A glutamate midway along a target helix sat at the center of this site, held by a leucine, a tyrosine and an arginine of the antibody. The target was an Lsr2 family protein from Streptomyces, and the binder an antibody Fv. All structures and verdicts on binding were computed, not measured.

Target sequence: MARKTVIISDLSGKEGAEEVSFSWDGQAYTIDLLEVEKDKVAELLAPYLEKASRVKAETIKAMPKKRSDAPDPRAVREWAAENDITVNAKGRVPKDIIEKYLAAQ

Starting design: VH: QVQLQQSGAEVKKPGESLKISCKGSGYSFSTLYIGWVRQMPGKGLEWMGIILPFNSLIRYSPSFQGQVTISADKSISTAYMQWSSLKASDTAMYYCARRPGDPSPGNPGILTRALGIWGQGTMVTVSS VL: DIQMTQSPSTLSASVGDRVTITCRASQSIDNELAWYQQKPGKAPKLLIYQATSLQSGVPSRFSGSESGTEFTLTISSLQPDDFATYYCQQYYSTVRTFGQGTKLEIK

Predicted structure:
């Protein structure tokens, strides 16, 4: 049986969202948004961003950046073994294997 | 008084270039989307695309992607539509528009993407 | 793209009539629909946004309703000023689309 993983909007529940990262007041967040939802946020923020002083990305390093929602490598390797998929025993799990694991969930 | 003032009518020949303008006044121009709408003679309305002048974020209708260029110069509160090589089928009325209301920093108003304030239109005629 | 199908294409009516114009979306668009009025040689004028919200300065004889993917503009008692072409538009998706228009003519 074929399966497909799609990202859904955290606001509307509609398919076709993508992960957006932002920081506000020293806290880091992620949210999954549709393109139109991102465009609405852009308009809402525009008056403030126009007046704001821009900083270099490295200046924001003190703010925790949320890692992608990568799954636990142990869970991926266990799943791969259960499904007869060969994965390196050490180091980084290949991205295509992670994508197959997520698609099976 | 919020106003969108469009450039005057144009009569052109196929293959010529053209750049038409939409100047916003009475509001913070750079912070609101400007949309473009085409109306061919005797036909209905067609959404062409939008721009947020602040950061030049642009979205095109697939029907117009690669056919026109939308741009803005926020320093003079003006949005543009540009053709590199006009066709007779580009003969139409072109409107710019933005969402309704009178938003300000801290008072964004109703965040609808409906088109409430319209320019008067620019008639473009392309004929041999 | 989301298709917006208006009916009827042309509507003949008399002053004082109640008229209804219908717009059907090819998929769910929540309430992200607008109605516009356009007179010859003029820019469109926004009447209704969010399917049912009356734009400031628009007479209360105009109203909007929604049921699933069907949306309705109603004029409760036609006035001479109401003879025009009417368009619906969805703005739910990135690519907005208009209906093909309904021309409201004097009978």
């Amino acid at each position: 049986m074929a399966r497909k993983t799609v990202i859904i909007s955290d606001l509307s529940g509609k398919e076709g969202a993508e992960e957006v990262s932002f920081s506000w007041d020293g806290q880091a967040y992620t949210i999954d948004l549709l393109e139109v939802e991102k465009d609405k946020v852009a308009e809402l923020l525009a008056p403030y961003l126009e007046k704001a002083s821009r900083v270099k990305a490295e200046t924001i390093k003190a703010m925790p950046k949320k890692r992608s929602d990568a799954p636990d490598p142990r869970a991926v390797r266990e799943w791969a073994a259960e499904n007869d998929i060969t994965v390196n025993a050490k180091g980084r799990v290949p991205k295509d294997i992670i994508e197959k694991y997520l698609a099976a969930q | 008084q919020v106003q969108l003032q469009q450039s005057g009518a144009e009569v052109k020949k196929p293959g010529e270039s053209l750049k038409i303008s939409c100047k916003g006044s009475g509001y913070s121009f750079s912070t609101l989307y400007i949309g473009w709408v085409r109306q061919m003679p005797g036909k209905g309305l067609e959404w062409m695309g939008i721009i947020l002048p602040f950061n030049s974020l642009i979205r095109y209708s697939p029907s117009f992607q690669g056919q026109v260029t939308i741009s803005a110069d926020k320093s003079i509160s003006t949005a543009y539509m540009q053709w590199s090589s006009l066709k007779a089928s580009d003969t139409a009325m072109y409107y710019c528009a933005r969402r309704p209301g009178d938003p300000s920093p801290g008072n964004p108003g109703i965040l609808t993407r409906a088109l409430g304030i319209w320019g008067q239109g620019t008639m473009v005629t392309v004929s041999s | 793209d989301i298709q917006m199908t208006q009916s009827p294409s042309t509507l003949s009516a008399s002053v004082g009539d109640r008229v209804t114009i219908t717009c059907r979306a090819s998929q769910s668009i929540d309430n992200e629909l607008a109605w516009y009025q356009q007179k010859p040689g003029k820019a469109p004028k926004l009447l209704i946004y969010q399917a049912t919200s009356l734009q400031s300065g628009v007479p209360s004889r105009f109203s909007g309703s929604e049921s699933g993917t069907e949306f309705t503009l109603t004029i409760s008692s036609l006035q001479p000023d109401d003879f025009a072409t009417y368009y619906c538009q969805q703005y739910y998706s990135t690519v907005r689309t208009f209906g093909q228009g309904t021309k409201l003519e004097i009978k």

Binder residues carry HC (heavy chain) or LC (light chain), and unprefixed residues belong to the target. Numbering is sequential along each chain.

That glutamate, E43, formed a salt bridge with HC R99. To one side, HC R59 paired with E35 and D39, and LC E32 with K40. To the other, heavy-chain loops covered the nonpolar L44, A46, P47 and L49.

HC T31W, in CDR-H1, was computed to be unfavorable. The threonine had rested on A46 and P47. Tryptophan kept P47 and hydrogen-bonded to E50, but left A46, while HC P105 lost P47. The large ring probably disturbed a close fit.

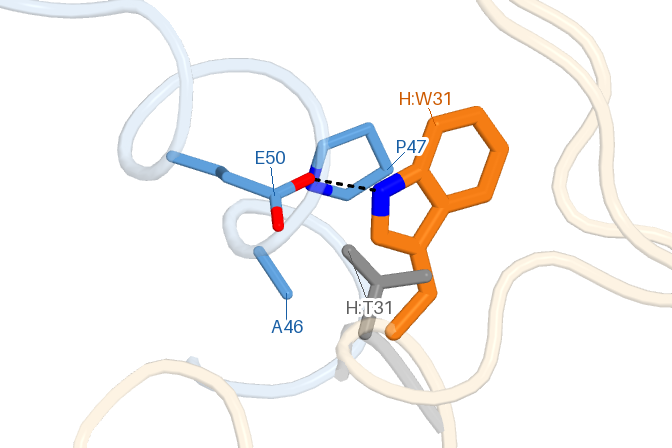
HC T31W beside target A46, P47 and E50, with the old side chain gray, the new one orange and target residues blue. Throughout, dashed lines are the polar contacts of just the one model drawn; the description keeps to bonds found in a majority of the models.

HC S28L + HC L52I + HC F54P came out behind in the prediction. HC L28 lost a faint contact with E50. In CDR-H2, HC I52 traded A42 and A46 for E43, and proline kept only L49 of the ring's former partners A46, L49 and E50. The binder shifted, gaining CDR-H3 contacts but pulling HC T31 off A46 and P47. Uncovering A46 may have been costly, though no single mutation could be blamed.

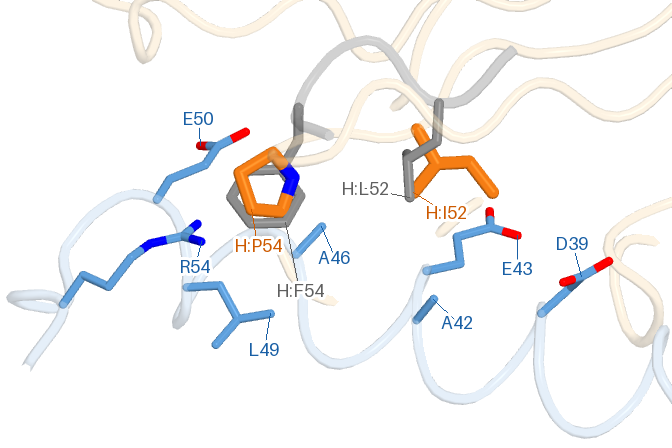
HC L52I + HC F54P with target D39, A42, E43, A46, L49, E50 and R54.

With HC Y33F, in CDR-H1, the modelled interface improved. Removing the hydroxyl ended a hydrogen bond to the D39 backbone, but the ring still lay against D39 and E43, and its own backbone now bonded to E43. The hydroxyl may not have repaid the cost of shedding water. This design became the parent sequence.

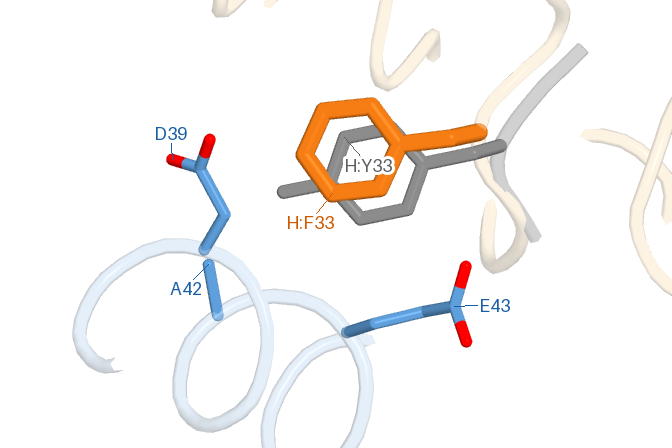
HC Y33F with target D39, A42 and E43.

LC E32R, in CDR-L1, was disfavored by the calculation. The glutamate's salt bridge with K40 gave way to two neighboring positive charges, and HC L111 replaced HC R113 against that lysine. Repulsion was the likely cause.

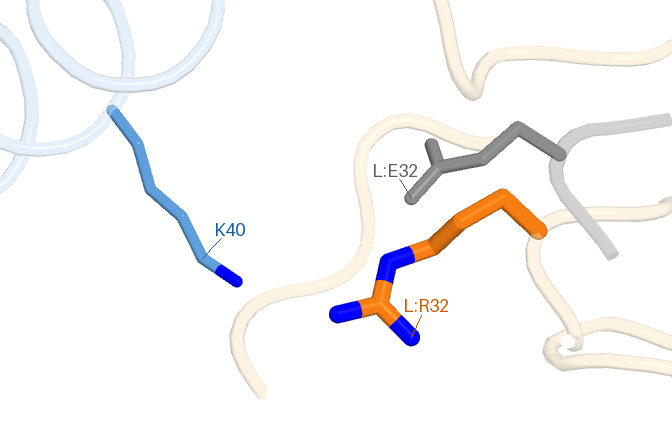
LC E32R facing target K40.

HC R113T, in CDR-H3, was computed to be neutral and was not kept. Arginine had leaned on V36 and K40, whereas threonine only grazed K40. Relief from a positive charge beside the lysine perhaps offset the lost packing.

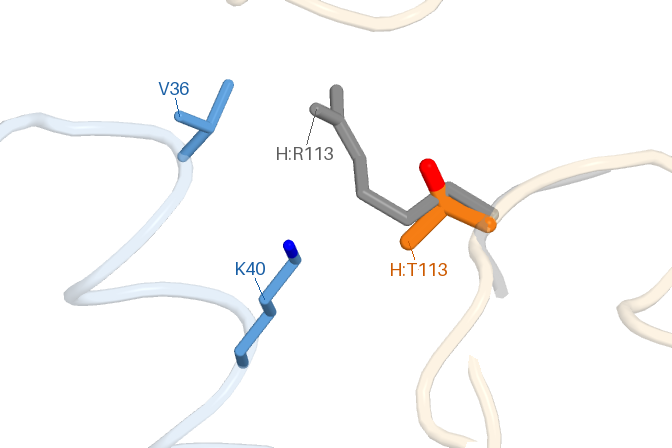
HC R113T near target V36 and K40.

For HC L52W, the predicted effect was strongly negative. Tryptophan reached A46 as well as the leucine's partner A42, but HC F54 lost A46 and HC T31 lost P47. New contacts from HC S28 and HC P103 did not compensate. The indole seemed too bulky to share these small alanines with its neighbors.

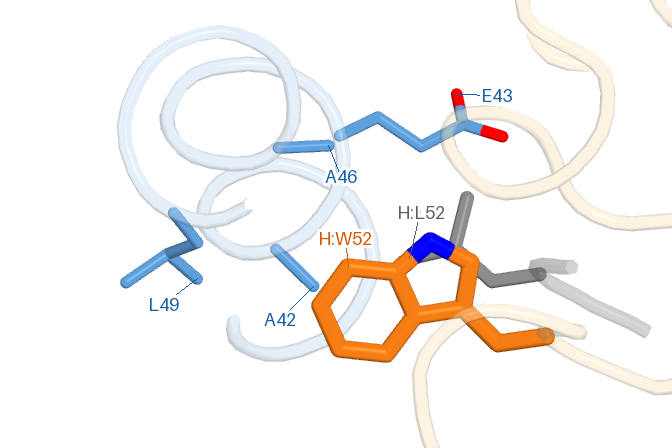
HC L52W with target A42, E43, A46 and L49.

HC G106E + LC D30M + LC T94L came out far behind in the prediction. In the parent sequence, HC G106 had brushed Y48, LC D30 had formed a salt bridge with K14, and LC T94 had hydrogen-bonded to E35. The variant could not be placed reliably, so its contacts explained nothing, although neither nonpolar replacement could have supplied those side-chain bonds.

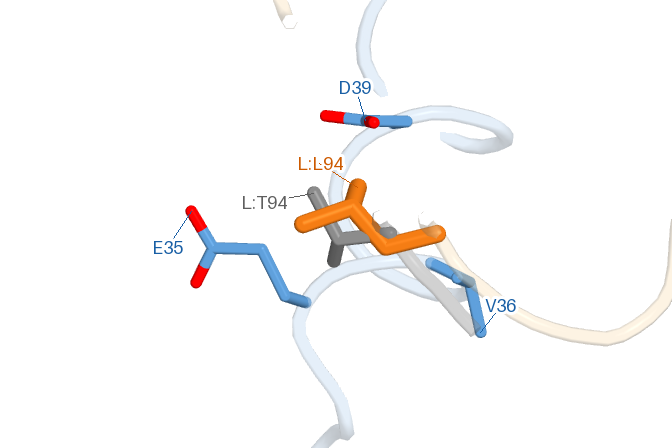
LC T94L near target E35, V36 and D39.

HC T31I + HC F33K + HC P105L was computed to be highly unfavorable. The threonine had covered A46 and P47, the phenylalanine D39 and E43, and the CDR-H3 proline P47 and Y48. With all three changed, no dependable binding geometry emerged, and this design alone could not apportion the damage.

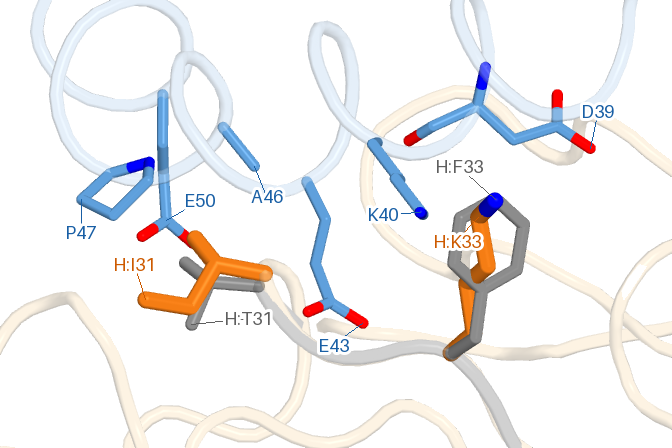
HC T31I + HC F33K laid onto the parent's pose, with target D39, K40, E43, A46, P47 and E50.

With HC I50S + HC L111R + LC Y92H, the modelled interface deteriorated sharply. HC S50 lost a marginal contact with D39, and HC R111 abandoned the leucine's place on L44. LC H92 stayed against K14 and added a hydrogen bond, but the binder moved and HC R113 left V36. Putting a charge where two leucines had met was one plausible cause.

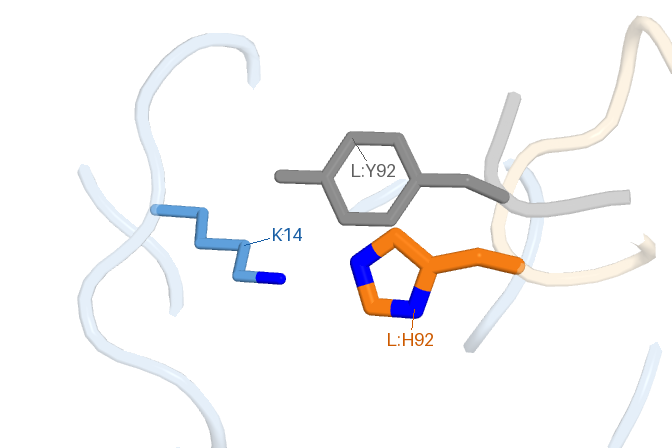
LC Y92H beside target K14.

HC L32I + HC F33W + HC R99V was heavily disfavored by the calculation. All three parent residues had gripped E43, and valine could not replace the arginine's salt bridge. The variant's placement was uncertain, so disruption of that central cluster remained an inference.

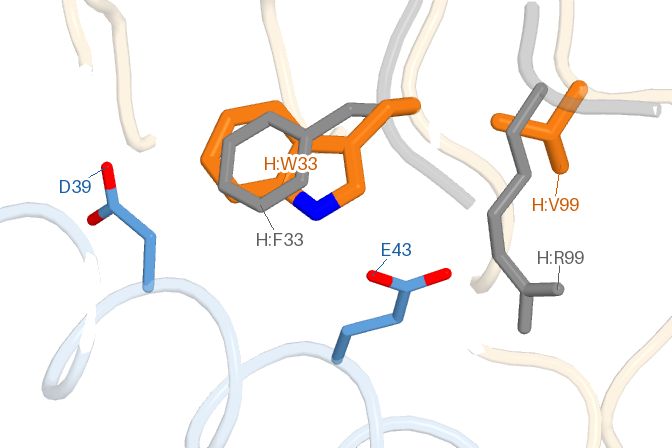
HC F33W + HC R99V with target D39 and E43.

HC F33K alone had a large negative predicted effect, and again no trustworthy complex emerged. Lysine might seem a natural partner for D39 and E43, but these acids apparently served as a packing surface for a ring, their charges already met by HC R59 and HC R99. This mutation could by itself have accounted for the earlier setback that included it.

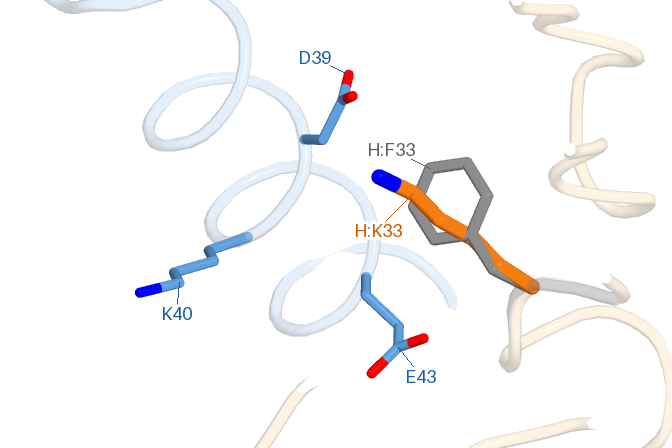
HC F33K laid onto the parent's pose, with target D39, K40 and E43.

HC F54W came out about level in the prediction, and the parent sequence stayed. Tryptophan kept L49 but gave up A46 and E50, while HC L52 picked up A46. Continued cover of that alanine may have evened the exchange.

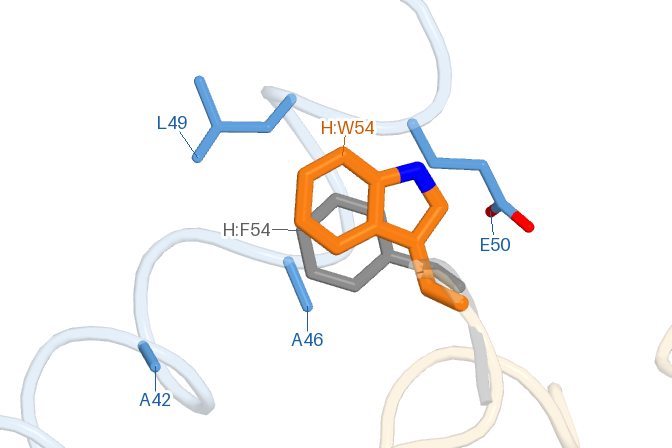
HC F54W with target A42, A46, L49 and E50.

HC F54Y + HC R113F + LC Y92D was favored by the calculation. HC Y54 preserved the ring's contacts with A46, L49 and E50, and HC L52 gained A46. HC F113 added D39 to V36 and K40 while removing a positive charge near the lysine. In CDR-L3, LC D92 turned simple packing against K14 into a salt bridge. Each change made chemical sense, but none was tested alone. All three entered the parent sequence.

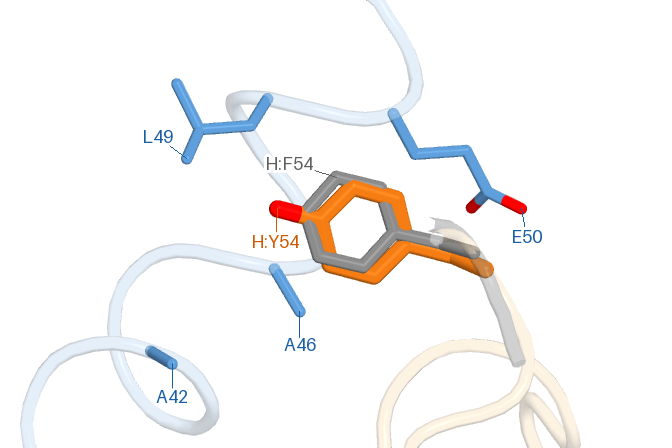
HC F54Y with target A42, A46, L49 and E50.

For HC Y54L + HC L111Y + LC D92L, the predicted effect was negative. HC L54 kept the tyrosine's partners, and HC Y111 retained L44 while adding hydrogen bonds to E43 and the K40 backbone. LC L92, however, only skimmed K14 and V36. Losing the K14 salt bridge or the CDR-H2 ring may have outweighed the new bonds.

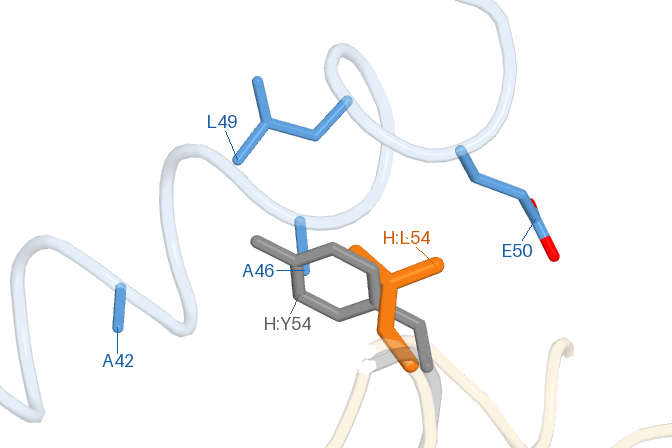
HC Y54L with target A42, A46, L49 and E50.

HC S30T + HC Y54N + HC P108K was computed to be unfavorable. HC T30 kept the serine's hydrogen bond to E50, and HC N54 also bonded to E50 but let go of L49. HC K108 lost the proline's contact with L44, and HC L52 exchanged A46 for E43. Polar gains seemed a poor substitute for nonpolar packing.

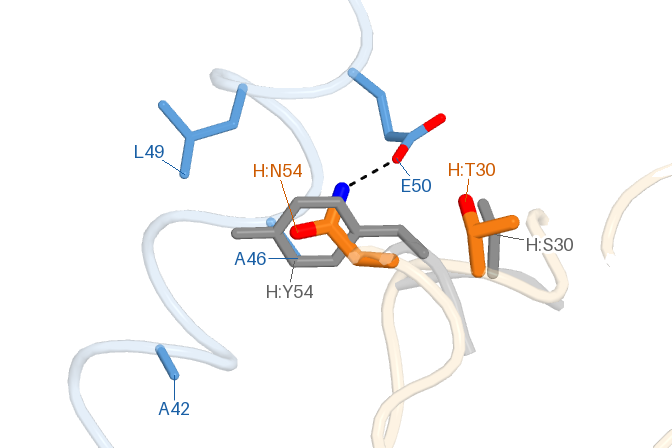
HC Y54N + HC S30T with target A42, A46, L49 and E50.

With HC R59L + HC P105S + HC G106V, the modelled interface deteriorated greatly. In CDR-H2, leucine forfeited the arginine's salt bridges with E35 and D39 and scarcely reached E35. The mutated CDR-H3 residues came away from P47 and Y48, and HC P108 left L44. Either the lost charge pairing or the loosened loop could have dominated.

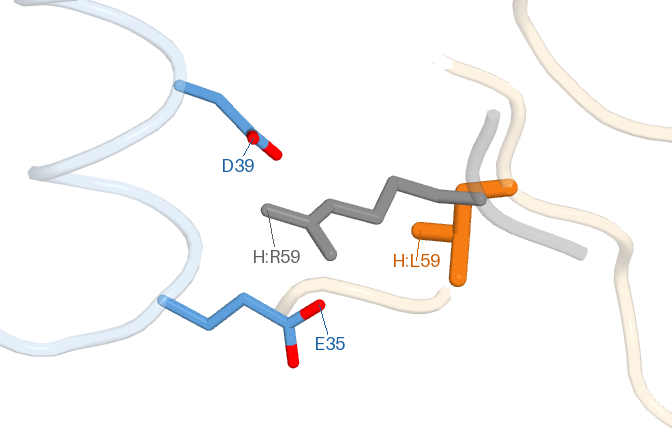
HC R59L facing target E35 and D39.

HC L32I + HC L52I + LC S93H came out behind in the prediction. HC I32 still met E43, and LC H93 remained as peripheral to V36 as the serine. HC I52 again swapped A42 and A46 for E43, and HC P108 lost L44. The repeated swap suggested that isoleucine's branching fitted the alanines poorly, though this mutation was never isolated.

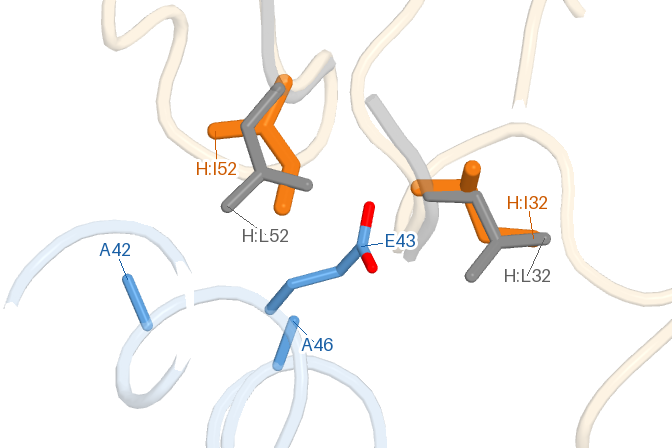
HC L52I + HC L32I with target A42, E43 and A46.

The best design overall carried HC Y33F + HC F54Y + HC R113F + LC Y92D. It came out far ahead of the start in the prediction, with moderate confidence in its modelled interface.

Final design: VH: QVQLQQSGAEVKKPGESLKISCKGSGYSFSTLFIGWVRQMPGKGLEWMGIILPYNSLIRYSPSFQGQVTISADKSISTAYMQWSSLKASDTAMYYCARRPGDPSPGNPGILTFALGIWGQGTMVTVSS VL: DIQMTQSPSTLSASVGDRVTITCRASQSIDNELAWYQQKPGKAPKLLIYQATSLQSGVPSRFSGSESGTEFTLTISSLQPDDFATYYCQQYDSTVRTFGQGTKLEIK

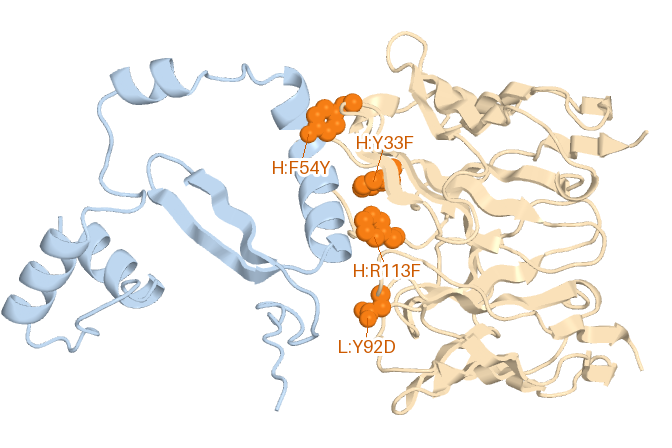
The final complex, with the target pale blue, the binder pale orange and side chains that differ from the start as orange spheres.

The predictions favored a binder that matched the charges at one end of the site and closely covered the nonpolar surface at the other. At the center, phenylalanine at HC 33 was preferred against D39 and E43, beside HC L32 and HC R99. The best design met E35 and D39 with HC R59, K40 with LC E32, and K14 with aspartates at LC 30 and LC 92.

Its packing came from compact HC T31 and HC L52 around A46, an aromatic ring at HC 54 over L49, HC F113 over V36 and K40, and HC P105, HC P108 and HC L111 across L44, P47 and Y48.

Single mutations argued against tryptophan at HC 31 or HC 52, lysine at HC 33, and a positive charge facing K40. Less directly, the combined designs suggested that the calculation also disfavored removing salt bridges, placing isoleucine at HC 52, or putting charged side chains against L44. Extra hydrogen bonds were no guarantee of better predicted binding.